Mutating a minibinder against a Moraxella mobilisation protein

A tyrosine flanked by greasy side chains marks a largely helical site on the target, a bacterial mobilisation domain-containing protein from Moraxella. Every structure here is computed rather than measured, and so is every verdict on binding.

Target: MYIEHHQEKIKNHNREIQEAKSQNNHDLVRILSRKKLGIKKQRLQLSIPIYDYEYLEKLAKNSHSSIQYYTTVIILEHLYSEKRLLGNEIEVLKKSNYELYKIGVNINQIAKANNAGDMVELPINQLYNQIQKHIKVVQDLLKSSTDIY

Starting binder: SSLIEEAIEALEDSAKQIEFVIKALKNLQDQVNKSDNPDKDGESADLGKIIEAMKKGDSKAMLKNMKILMQRVRDSRDRRDRRDRGDRRDDRD

The binder's first helix runs along target residues from Tyr69 to Ala111, while its third meets that tyrosine, Tyr128. Each mutant is built from, and compared with, the best binder so far, called the working design.

True or false: Ala24Phe, Lys55Leu and Lys56Ala together would cost the binder some binding. True, the predicted loss is large. No reliable pose emerges. Ala24 sits against target Gly104 and Ile107, where a ring may not fit, though the second-helix lysines, which only graze the target, change too.

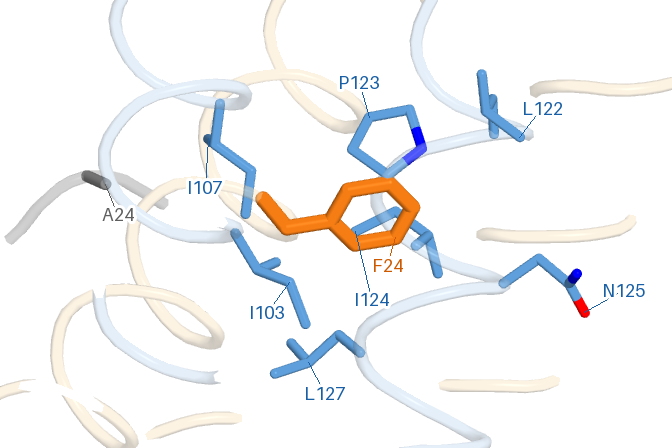
Ala24Phe overlaid on the earlier pose near target Ile107 and Ile124, with the old side chain gray, the new orange and target residues blue. Throughout, dashed lines are the polar contacts of just the one model drawn; some don't hold up in repeat predictions, and the text doesn't count them.

How, briefly, do Ile8Val, Met66Ser and Val73Pro change binding? They erode it severely in the prediction. The complex cannot be placed with confidence. Serine may be too small and polar to replace Met66 against target Ile124, Leu127 and Tyr128, and proline could break the third helix opposite target Val120. Neither cause is isolated.

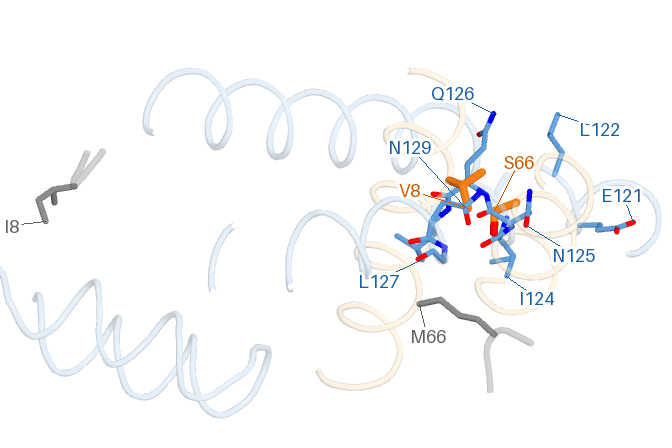
Met66Ser and Ile8Val overlaid on the earlier pose, with target Ile124, Leu127 and Tyr128.

Would a mutant with Glu6Gln, Lys67Gln and Met70Arg outcompete the working design? Plausibly not; they are modelled as evenly matched. Gln6 keeps contact with target Lys94, and Gln67 with target Tyr128. Arg70 leaves that ring but retains target Ile124 and hydrogen-bonds to Asn125, perhaps in compensation.

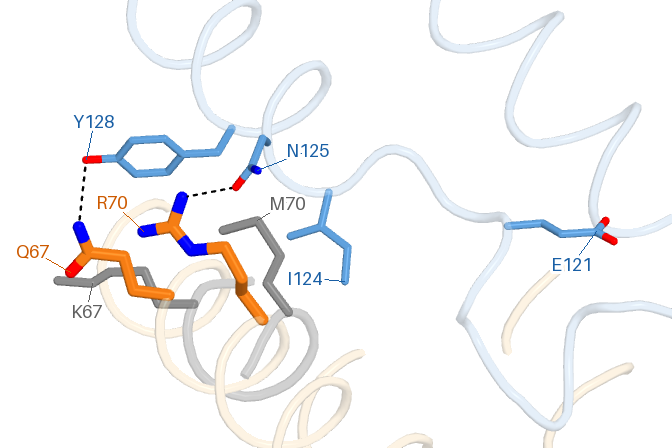
Met70Arg and Lys67Gln with target Ile124, Asn125 and Tyr128.

How would Glu6Gln alone change the interaction? It likely wouldn't, by the prediction. A salt bridge to target Lys94 becomes a hydrogen bond, and the glutamine rests on target Ile90, so the charge seems dispensable.

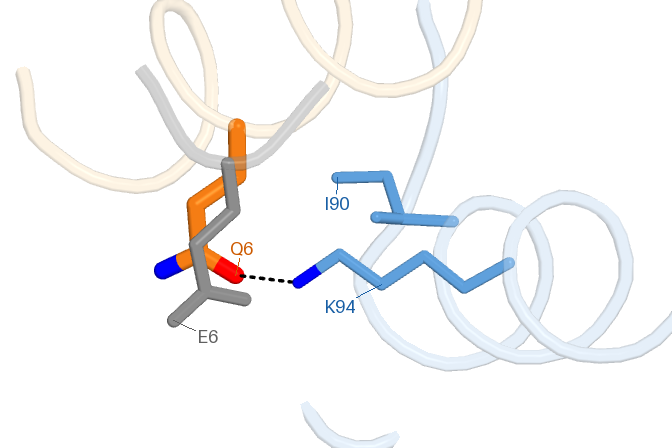
Glu6Gln with target Ile90 and Lys94.

True or false: Arg77Val would cost some binding. False; predicted binding is retained. This third-helix arginine has no lasting contact to lose, and valine merely brushes target Val120.

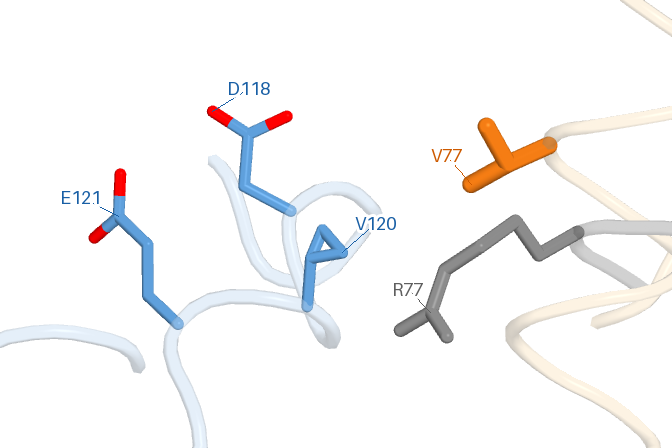
Arg77Val with target Asp118, Val120 and Glu121.

What do Ser1Phe, Leu11Ala and Asp13Val do to binding? They leave it about as is in the model. Phe1 finds no stable partner, and Val13 stays against target Asn97. Ala11 gives up the leucine's packing on target Ile31 and most of that on Leu93, a loss this combination tolerates.

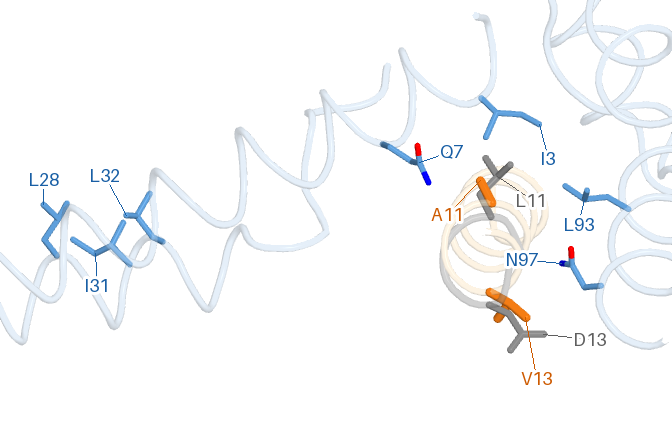
Leu11Ala and Asp13Val with target Ile31, Leu93 and Asn97.

Would a mutant with Ile4Val, Ile8Val and Ala15Val beat the working design? Probably not; the prediction is roughly a tie. Along the first helix, Val4 still meets target Tyr69, Val8 lets go of target Lys35, and position 15 remains out of contact. Ile8Val thus seems an unlikely culprit in the earlier collapse.

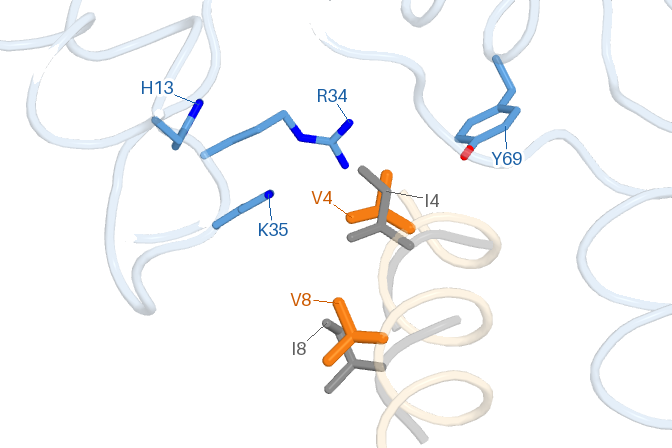
Ile8Val and Ile4Val with target Lys35 and Tyr69.

How would Leu25His, Glu43Ala and Arg77His affect the interaction? They are predicted to weaken it greatly. No dependable pose remains. Glu43 and Arg77 have little or no contact to lose, so suspicion falls, without proof, on a polar ring replacing Leu25 against target Ile107.

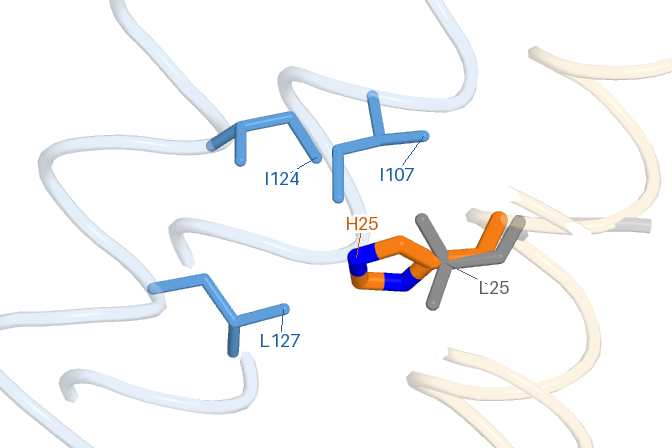
Leu25His overlaid on the earlier pose, with target Ile107, Ile124 and Leu127.

True or false: Leu25Val would cost some binding. False; binding is expected to hold. The shorter side chain only skims target Ile107 and Leu127, while binder Leu69 gains contact with target Val120. Staying nonpolar may matter more here than reach.

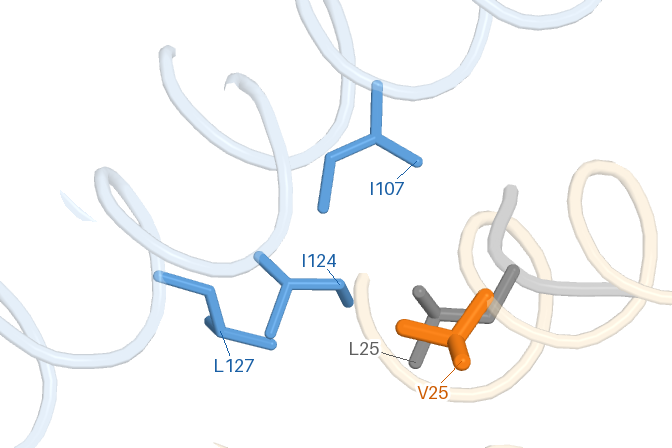
Leu25Val with target Ile107, Ile124 and Leu127.

How do Leu3Ile, Ile4Pro and Asp30Lys change binding? They boost predicted binding, and this mutant becomes the working design. Ile3 keeps target Tyr69 and Ile90 but drops Ser65. Pro4 only grazes Tyr69, though proline is often comfortable in a helix's first turn, and Lys30 has no steady partner. Elsewhere, binder Glu12 gains a salt bridge to target Arg30, and binder Asp13 a hydrogen bond to target Asn97. These may help, but no single substitution can take the credit.

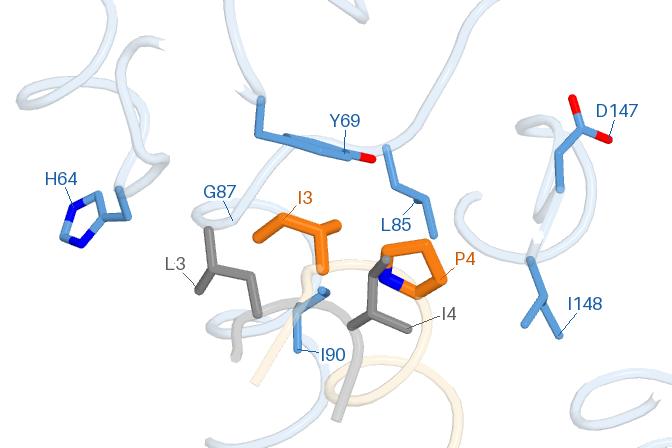
Leu3Ile and Ile4Pro with target Tyr69, Leu85 and Ile90.

Would the Leu25Asn mutant outcompete the working design? No, it is predicted to lose badly. The model finds no trustworthy pose. Leu25 now lies against target Ile107 and Leu127, where an amide would probably be buried without hydrogen-bond partners. That fits both the tolerance of valine and the suspicion about histidine.

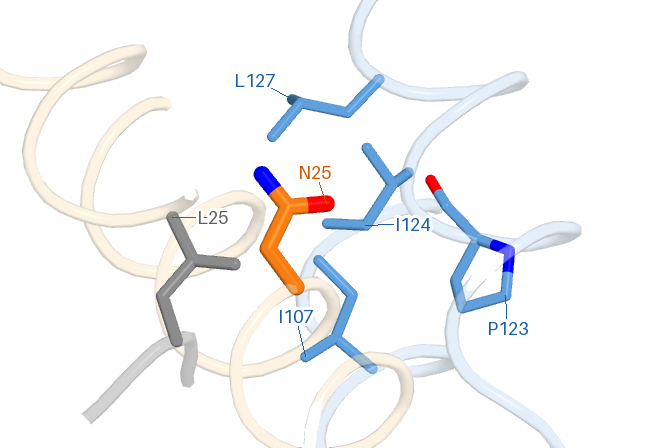
Leu25Asn overlaid on the earlier pose, with target Ile107, Ile124 and Leu127.

How would Ala10Leu, Glu12Asn and Asn27Gly change the interaction? Its predicted strength hardly moves. The pose shifts, with Leu10 spreading from target Leu93 onto Ile90 and Lys94. Asn12 forfeits salt bridges to target Arg30 and Arg34, and Gly27 a hydrogen bond to target Asn108. New packing may offset these losses.

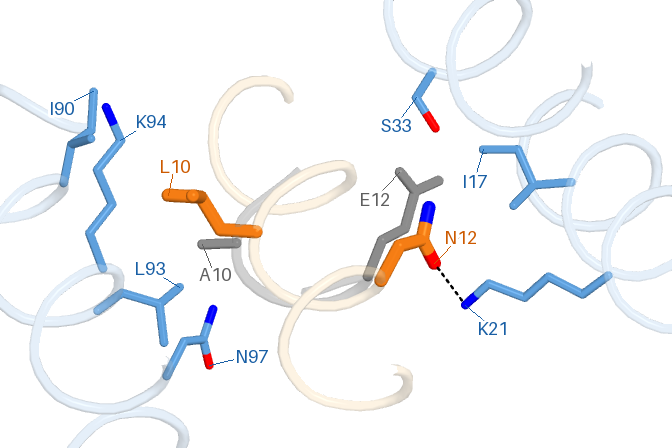
Ala10Leu and Glu12Asn with target Ser33, Ile90, Leu93 and Lys94, the old binder overlaid on the new pose.

True or false: Ile3Leu, Glu12Gly and Gln17Tyr would cost some binding. True, predicted binding falls. Leu3 regains target Ser65, but Gly12 loses the salt bridges and may loosen the helix. Tyr17 trades target Leu100 for Tyr101, and binder Asp13 parts from target Asn97. Since Glu12's bridges were also lost in the previous mutant, they seem an incomplete explanation.

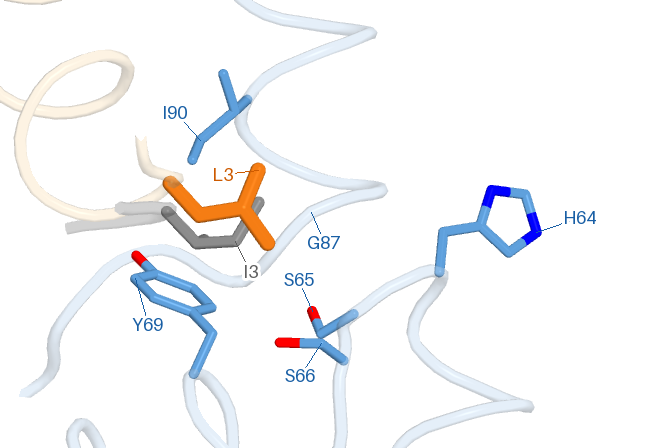
Ile3Leu with target Ser65, Tyr69 and Ile90, the old binder overlaid on the new pose.

What does Glu43Lys do to binding? It erodes it, according to the model. This second-helix glutamate lightly touches target Gly117 and Val120, whereas lysine makes no steady contact. The pose shifts, and binder Glu12 loses target Arg30. The local contacts do not explain much here.

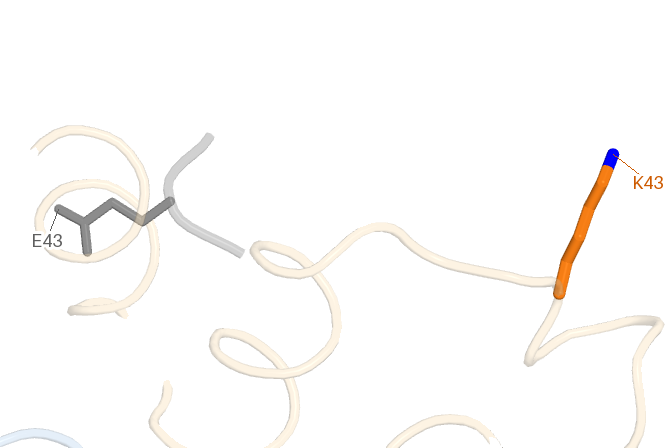
Glu43Lys, with the old binder overlaid on the new pose and no target residue close enough to draw.

Would a mutant with Ala7Leu, Gln17Met and Leu47Gln outcompete the working design? No, it is expected to fall far behind. Its placement is unreliable. Leucine could crowd target Ile90, methionine removes a polar group beside target Asn97, and glutamine at 47, near target Ile124, might disturb the binder's own packing. Their effects cannot be separated.

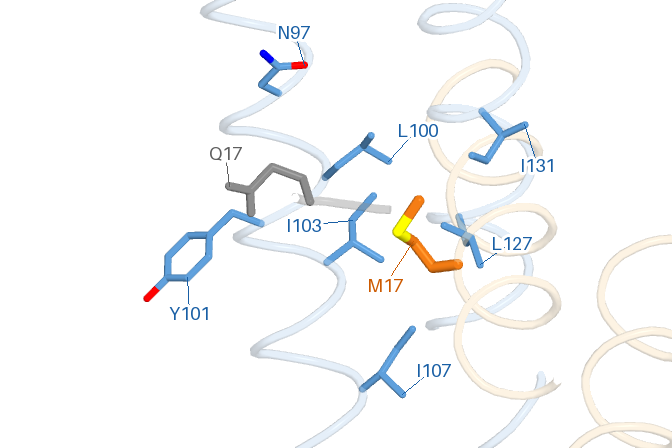
Gln17Met overlaid on the earlier pose, with target Asn97, Leu100 and Tyr101.

How would Met66Tyr change the interaction? It would weaken it, the model predicts. The tyrosine keeps target Ile124 and reaches Asn125 but loses Leu127 and Tyr128, while binder Leu63 loses target Ile131. Flexible, nonpolar methionine apparently fills this space better than a rigid ring or, perhaps, the earlier serine.

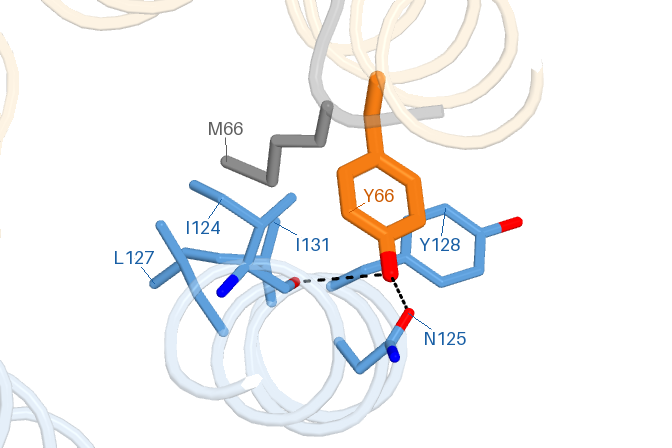
Met66Tyr with target Ile124, Asn125, Leu127 and Tyr128.

True or false: Glu43Ile would cost some binding. False; predicted binding rises, and the substitution is kept. Isoleucine settles against target Gly117, whose lack of a side chain leaves backbone open to packing. Binder Gln31 gains target Ala113, and binder Asn37 hydrogen-bonds to target Asp118. A sizeable nonpolar group seems to suit this spot better than either charge; alanine appears only in a combination, so it cannot be judged.

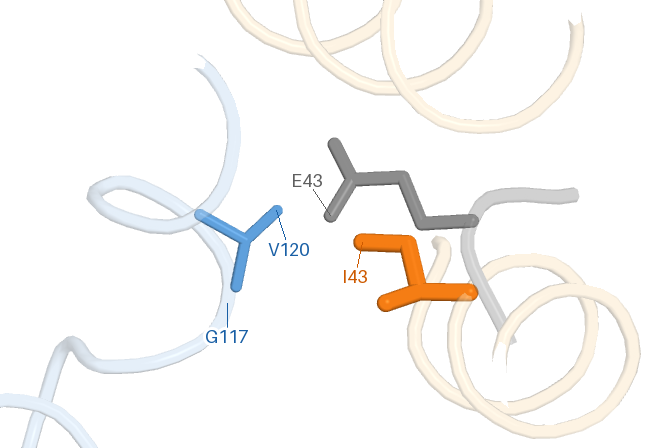
Glu43Ile with target Gly117 and Val120.

This mutant is the best overall, carrying Leu3Ile, Ile4Pro, Asp30Lys and Glu43Ile. It is predicted to bind far better than the starting binder, with a confidently modelled interface.

Final binder: SSIPEEAIEALEDSAKQIEFVIKALKNLQKQVNKSDNPDKDGISADLGKIIEAMKKGDSKAMLKNMKILMQRVRDSRDRRDRRDRGDRRDDRD

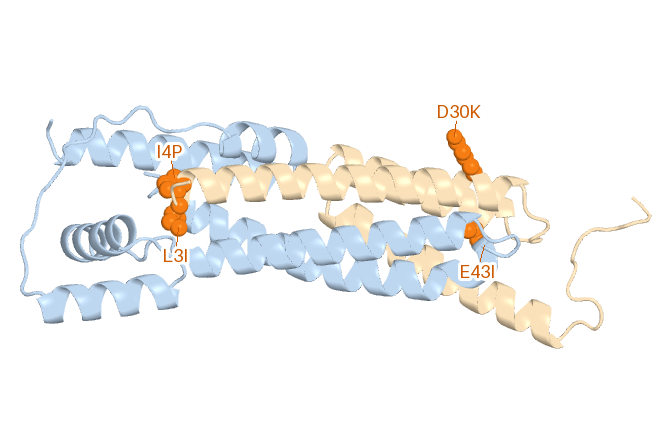
The final complex, with the target pale blue, the binder pale orange and side chains that differ from the start as orange spheres.

The predictions favor nonpolar side chains on the target's greasy helical faces: leucine or valine at binder position 25 by target Ile107, and methionine at 66 against target Ile124, Leu127 and Tyr128. They also favor isoleucine at 43 against target Gly117 and, as a group, binder Ile3, Pro4 and Lys30, the first two beside target Tyr69. Binder Phe20, Leu28 and Leu63 add packing, and binder Arg74, Arg77 and Arg80 pair with target Glu121 or Asp118, though none is shown to be essential. Binder positions 6 and 77 accept neutral replacements in the starting design.

The predictions argue against asparagine at 25, tyrosine at 66 and lysine at 43. On evidence from combinations only, they also discourage bulk at 7 and 24, histidine at 25, replacing Gln17, serine at 66 and proline within the third helix.